Student: The target is bacterial translational initiation factor 1: MEIFGGIVERGEVSQVHQDGYIISSLDRNGIITRPIKPVGTESYKAGDRVYYFIFNDGTGRIICGM

The starting nanobody, numbered sequentially, is: QVQLQESGGGLVQAGGSLRLSCAASGSISSFVAIDWDRQAPGKQRELVATILSSGKTNYADSVKGRFTISRDNAKNTVYLQMNSLKPEDTAVYYCNALKISSGRRVYQYWGQGTQVTVSS

Predicted starting complex, target first:
Amino acid sequence: MEIFGGIVERGEVSQVHQDGYIISSLDRNGIITRPIKPVGTESYKAGDRVYYFIFNDGTGRIICGM
Amino acid sequence: QVQLQESGGGLVQAGGSLRLSCAASGSISSFVAIDWDRQAPGKQRELVATILSSGKTNYADSVKGRFTISRDNAKNTVYLQMNSLKPEDTAVYYCNALKISSGRRVYQYWGQGTQVTVSS
């Protein structure tokens, strides 16, 4: 059994990608994610602000809109 | 300290069905989301299905209409009903759960996985 830990951060959708959303962190300068998917069913567009997380291996999810 | 245990995998012919179970050692109603993911040899792990704490569900396009995720909160168990199985569904299937605690801490718990093999 594996347990991963992370922190919820504020981010902005920088690009809508076919595999998810690329998020630019609003809490940490210079952090840009790989495409990540929402936990829920909401759709987002560039410029939308979101709560999201990423783990050290670069995986992560968008939790919800701000 | 949540433990997840998958079961129900096995060998089945194409067109067949299997039901996977993911039993949790604690209340599943406290998780934001519970997912089934799968990983075939040499491929990246992919999200298959999600059930949210609200009960809403979401599916990968490759399984829509064939797979159904569900839960039984009294038994702390999440299920994946897999119908019309194809050889390309062959993979190790993992359940995982997301919890968000106070202070914005996110935890993701993974089970050990259960093998599903679909023969032609």

Tutor: However plausible they seem, the structures and binding effects here are all computed, not measured.

Student: The first step pairs V32F in the binder's CDR1 with I100W in CDR3. V32 has no stable contact, and I100 rests against target I63. Would I regret ordering this?

Tutor: No, predicted binding improves, and this becomes the parent, the design we build on. W100 reaches target V8 as well as I63, while F32 grazes target V39 and F53. Larger side chains probably cover this hydrophobic surface better, though neither substitution can claim the credit alone.

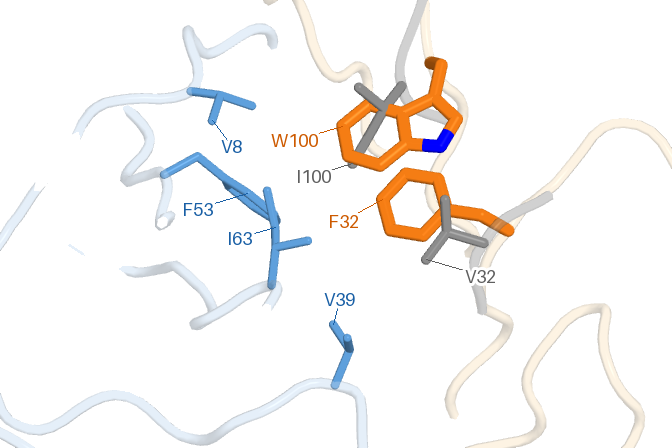
I100W and V32F, with old side chains in gray, new ones in orange, and target V8, V39, F53 and I63 in blue. Here and below, any dashes link polar atoms that lie close in one sampled model; the text counts only contacts that most of the models share.

Student: Next come F32M, L98I and R105K. F32 grazes target V39 and F53; in CDR3, L98 meets target F53 and R105 brushes target G6 and I7. Is binding better, or not?

Tutor: It's predicted to be much worse, so the parent stays. M32 contacts target V39 and I63, while I98 and K105 keep their predecessors' partners. These contacts don't explain the drop.

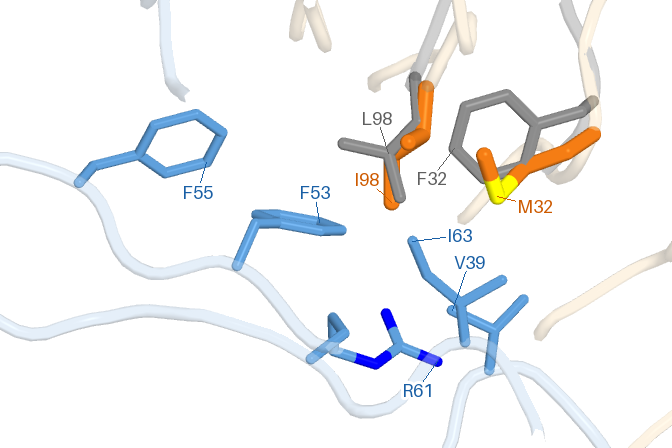
L98I and F32M beside target V39, F53, F55, R61 and I63.

Student: Summarise the consequence of R105S with V106S. R105 skims target G6 and I7; V106 lies against target F53 and shares a backbone hydrogen bond with target G6.

Tutor: Greatly reduced binding is predicted, with no reliable placement on the target. Serine can make the same backbone bond, so losing valine's nonpolar surface may contribute.

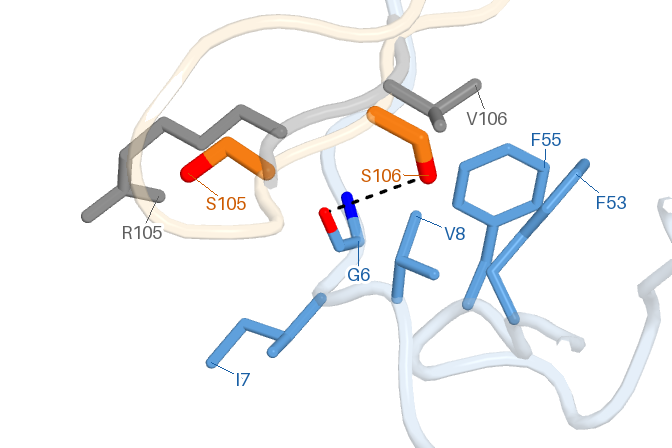
V106S and R105S near target G6, I7, V8, F53 and F55.

Student: Binder R104 touches target I7 and hydrogen-bonds to V8's backbone, V106 meets target G6 and F53, and Y107 covers target G5. True or false: R104S, V106R and Y107I together strengthen binding.

Tutor: False; modelled binding is far weaker, and no convincing complex forms. One possible cause is putting a long, charged arginine beside the ring of target F53.

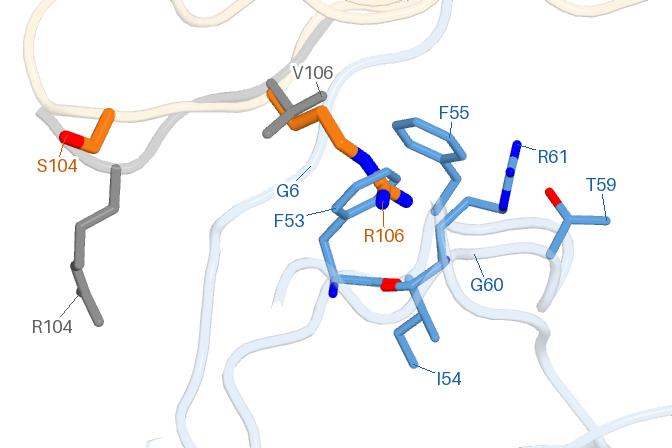
V106R and R104S overlaid on the parent's pose, near target G6, F53, F55 and R61.

Student: Assess L52V, Y107W and Q108V for gain or loss. L52 in CDR2 touches target V39, Y107 touches target G5, and Q108 meets target F55 while bonding to F4's backbone.

Tutor: A large loss of affinity is expected. The binding geometry is uncertain, leaving no contacts to explain it. Both valines may be too short to reach the old partners.

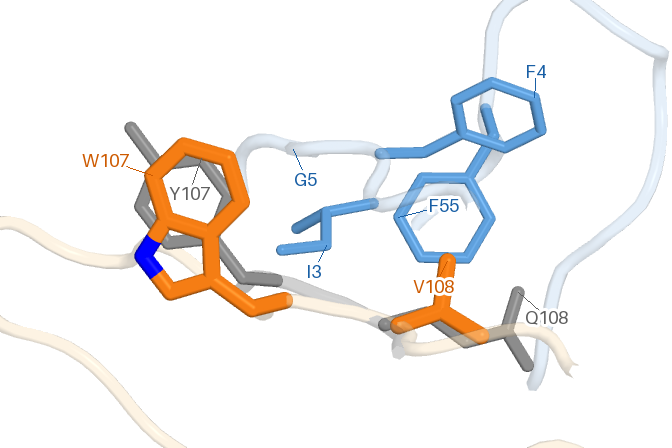
Q108V and Y107W beside target I3, F4, G5 and F55.

Student: Are D35H and L98V likely to make the binder stickier? D35 in CDR1 forms a salt bridge with target R61, and L98 touches target F53.

Tutor: No, it's predicted to be far less sticky, with no dependable docking. Histidine lacks the negative charge that complements arginine, and valine has less reach than leucine; either could hurt.

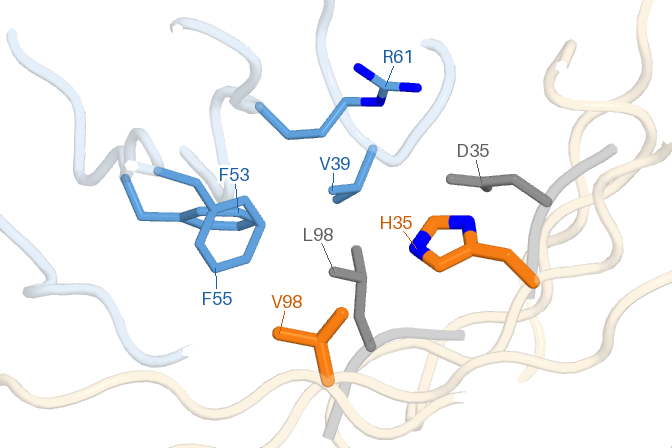
L98V and D35H near target V39, F53, F55 and R61.

Student: Would I regret ordering A33F, L98I, W100I and R105K together? A33 in CDR1 has no lasting contact. L98 meets target F53, W100 spans target V8 and I63, and R105 brushes target G6 and I7.

Tutor: No, computed binding improves, making this the new parent. F33 nestles among target V39, F53 and R61, and I98 touches both target F53 and F55. I100 keeps target V8, F32 picks up target I63, and K105 only skims target G6. The added ring plausibly fills an empty space, but its share of the gain isn't isolated.

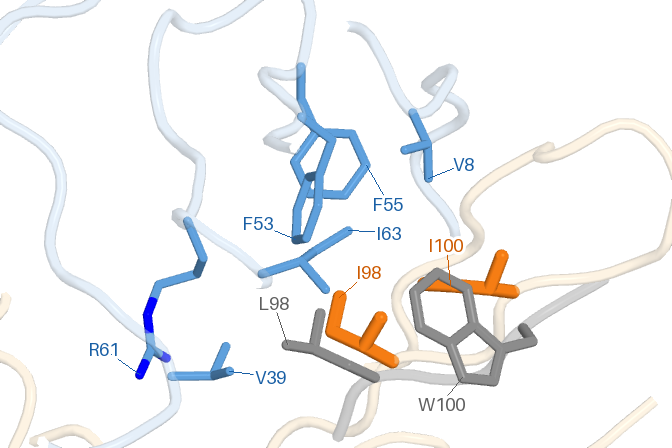
L98I and W100I among target V8, V39, F53, F55, R61 and I63.

Student: Is binding better after D35F and L52A, or not? D35 pairs with target R61, and L52 leans on target V39.

Tutor: Not better. It's far worse in the prediction, with no trustworthy bound arrangement. Phenylalanine cannot form the salt bridge and alanine offers little hydrophobic surface, so two anchors are probably weakened.

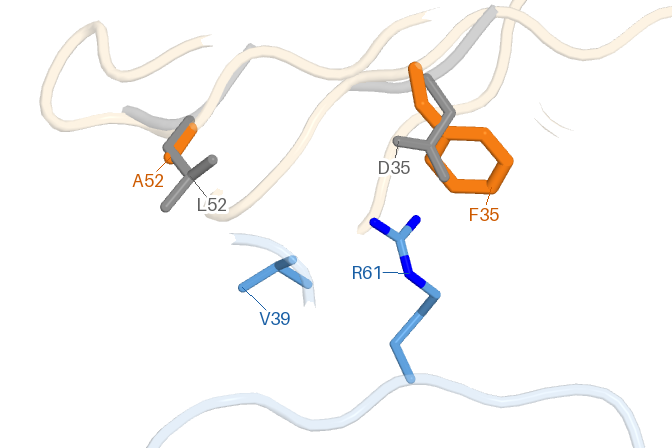
D35F and L52A superimposed on the parent's pose, with target V39 and R61.

Student: Summarise the effect of F33V, T50V, I98L and Q108E. F33 touches target V39, F53 and R61, and T50 in CDR2 hydrogen-bonds to that arginine. I98 meets target F53 and F55, and Q108 target F4 and F55.

Tutor: Sharply reduced predicted binding. V33 retains only target V39, V50 loses the hydrogen bond, and L98 loses target F55. E108 still touches F55 and bonds to target F4's backbone. Thinner contact around target F53 and R61 is a likely cause.

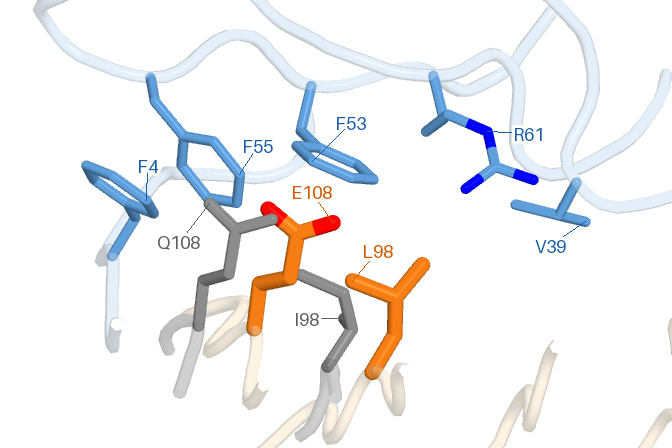
Q108E and I98L with target F4, V39, F53, F55 and R61.

Student: True or false: L52Q with I98W strengthens binding. L52 sits against target V39, and I98 against target F53 and F55.

Tutor: False; expected binding is much weaker, and the binder's position is unresolved. Tryptophan may crowd the two target rings, while polar glutamine seems a poor partner for valine.

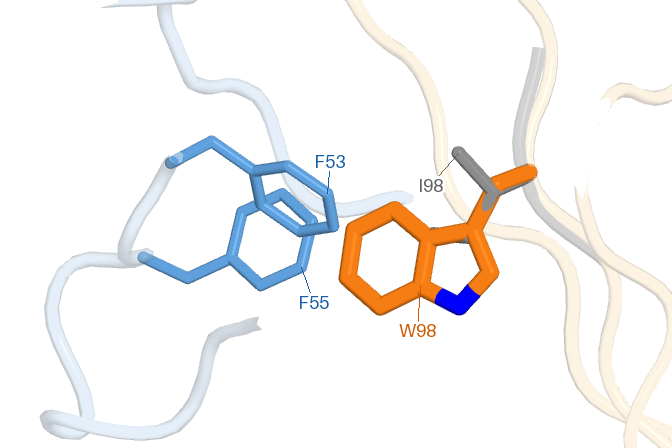
I98W placed on the parent's pose, beside target F53 and F55.

Student: Assess F32L, F33A, V106L and Y107V. F32 contacts target I63; F33, target V39, F53 and R61; V106, target G6, I7, F53 and F55; and Y107, target I3.

Tutor: This variant is predicted to lose much affinity, and no clear binding mode emerges. Removing three aromatic rings probably leaves gaps, and leucine may fit poorly in valine's place.

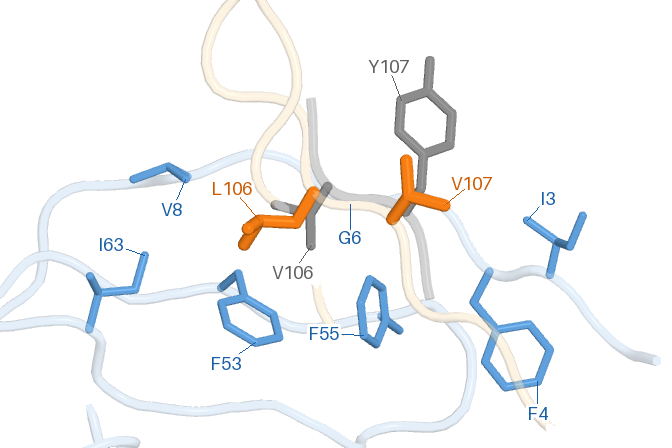
V106L and Y107V near target I3, G6, V8, F53 and F55.

Student: Are K56S in CDR2, plus S101T and G103S in CDR3, likely to make it stickier? None of the old residues touches the target consistently.

Tutor: Yes, it's predicted to be stickier, and it becomes the parent. The new residues make no persistent contacts either, so contacts don't explain the gain. Altered loop flexibility or charge is only a guess.

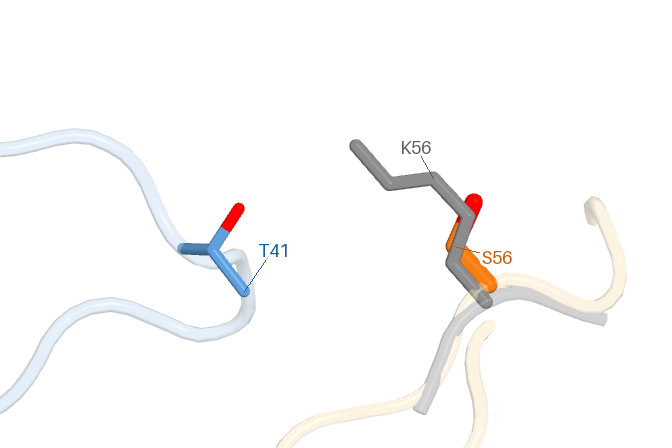
K56S shown with target T41.

Student: Would I regret F33D, V106E, Y107S and Q108K? F33 and V106 both touch target F53 and its surroundings, Q108 meets target F55, and Y107 now has no regular partner.

Tutor: Probably; computed binding gets far worse, without a credible complex. Burying two carboxylates against a largely hydrophobic patch is likely costly, because they must shed their water.

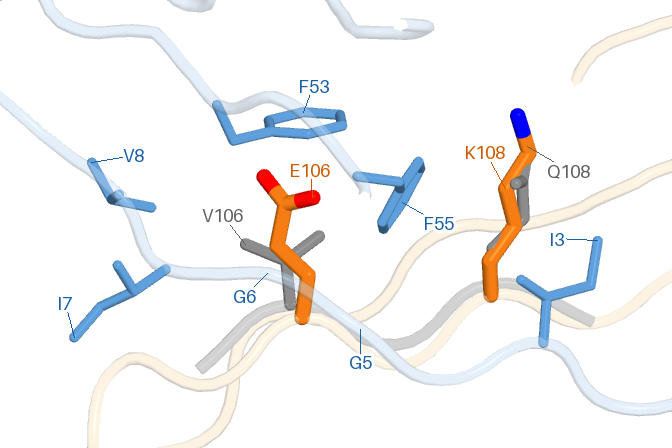
V106E and Q108K overlaid on the parent's pose, near target G6, I7, F53 and F55.

Student: The next step is L52I, S103A, R104P and Y109L. L52 touches target V39, S103 has no steady partner, R104 contacts and hydrogen-bonds to target V8, and Y109 brushes target M1 and E2. Better, or not?

Tutor: Not. Predicted binding is much worse. I52 keeps target V39, A103 stays free, and L109 meets target M1. P104 preserves the backbone pairing with target V8 but loses arginine's additional hydrogen bond. That loss or proline's rigidity may contribute.

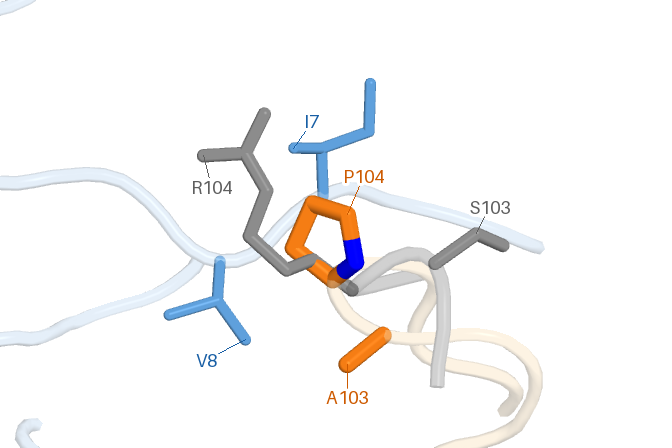
R104P and S103A beside target I7 and V8.

Student: Summarise the consequence of F33D, T50W, R104L and V106I. F33 and T50 both engage target R61, R104 bonds to target V8, and V106 sits among target G6, I7, F53 and F55.

Tutor: Severely reduced binding is expected, and the new contacts can't be assigned reliably. Aspartate removes the ring covering target V39 and F53, and tryptophan may be too bulky beside R61.

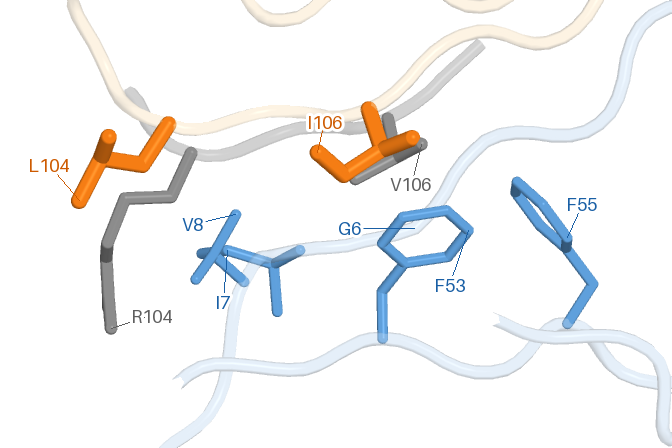
V106I and R104L with target G6, I7, V8, F53 and F55.

Student: True or false: T50M with Y107H strengthens binding. T50 hydrogen-bonds to target R61, while Y107 lacks a stable contact.

Tutor: False; modelled binding falls steeply. M50 touches target V39 instead, and H107 grazes target F4. The binder also loses D35's salt bridge, L52's contact with target V39 and N58's bond to target G40's backbone. Methionine may be disturbing a whole cluster of neighbours.

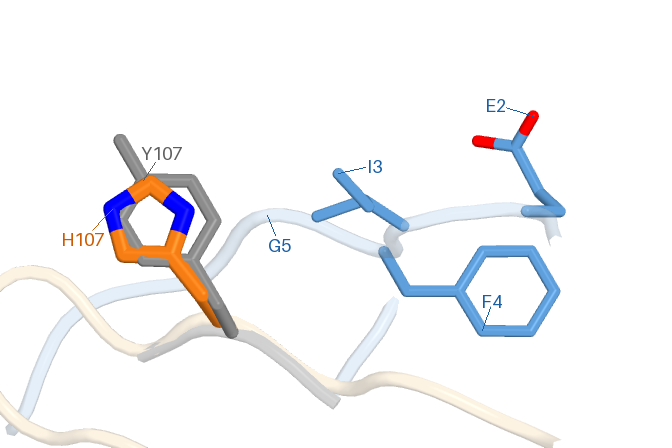
Y107H alongside target E2, I3, F4 and G5.

Student: Assess F32L, F33A, T101S and R104K. F32 meets target I63, F33 meets target V39, F53 and R61, T101 has no consistent partner, and R104 bonds to target V8.

Tutor: A large affinity loss is predicted. L32 keeps target I63 and S101 stays free, but A33 loses the ring's contacts and I98 leaves target F55. K104 retains backbone pairing with target V8 without the extra hydrogen bond. A gap at binder position 33 is a plausible contributor.

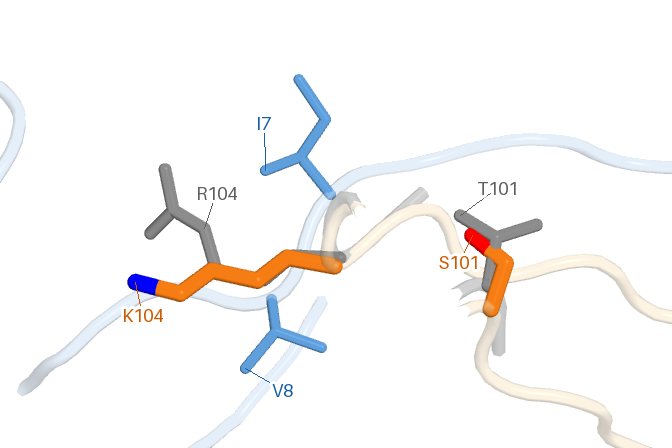
R104K and T101S near target I7 and V8.

Student: Are D35G, T50Q and Y109L likely to make it stickier? D35 and T50 both hold target R61, and Y109 skims target M1 and E2.

Tutor: No, it's computed to be far less sticky. Q50 hydrogen-bonds to target R61 and V39's backbone, and L109 touches target E2. However, G35 makes no salt bridge, F33 loses target F53, and N58 loses its bond to target G40. Neutral hydrogen bonds apparently don't make up for these losses.

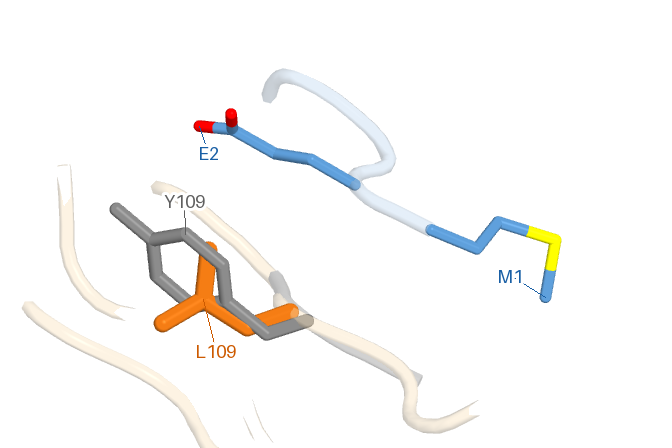
Y109L beside target M1 and E2.

Student: Which design is best overall?

Tutor: The parent from step twelve: QVQLQESGGGLVQAGGSLRLSCAASGSISSFFFIDWDRQAPGKQRELVATILSSGSTNYADSVKGRFTISRDNAKNTVYLQMNSLKPEDTAVYYCNAIKITSSRKVYQYWGQGTQVTVSS

It carries V32F, A33F, K56S, L98I, S101T, G103S and R105K, with I100 restored. Its predicted binding is far better than the starting nanobody's, with moderate confidence in the interface.

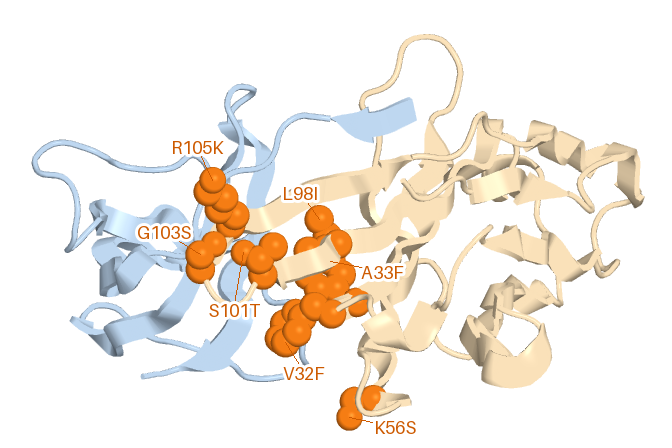
The final complex, with the target pale blue, the binder pale orange and side chains that differ from the start as orange spheres.

Student: So what does this target want from a binder?

Tutor: The predictions favor well-fitted hydrophobic cover over target V8, V39, F53, F55 and I63. On the binder, that means aromatic rings at 32 and 33 and branched aliphatic side chains at L52, I98, I100 and V106. They also favor acidic D35 and small, polar T50 facing target R61. In CDR3, R104 and V106 pair backbones with target V8 and G6, while Q108 lies against target F55.

Because the substitutions come in groups, individual preferences remain inferences. Still, the predictions argue against removing the charge at binder position 35, shrinking 33 or 52, crowding 50 or 98, and placing polar or charged side chains at 33 or 106.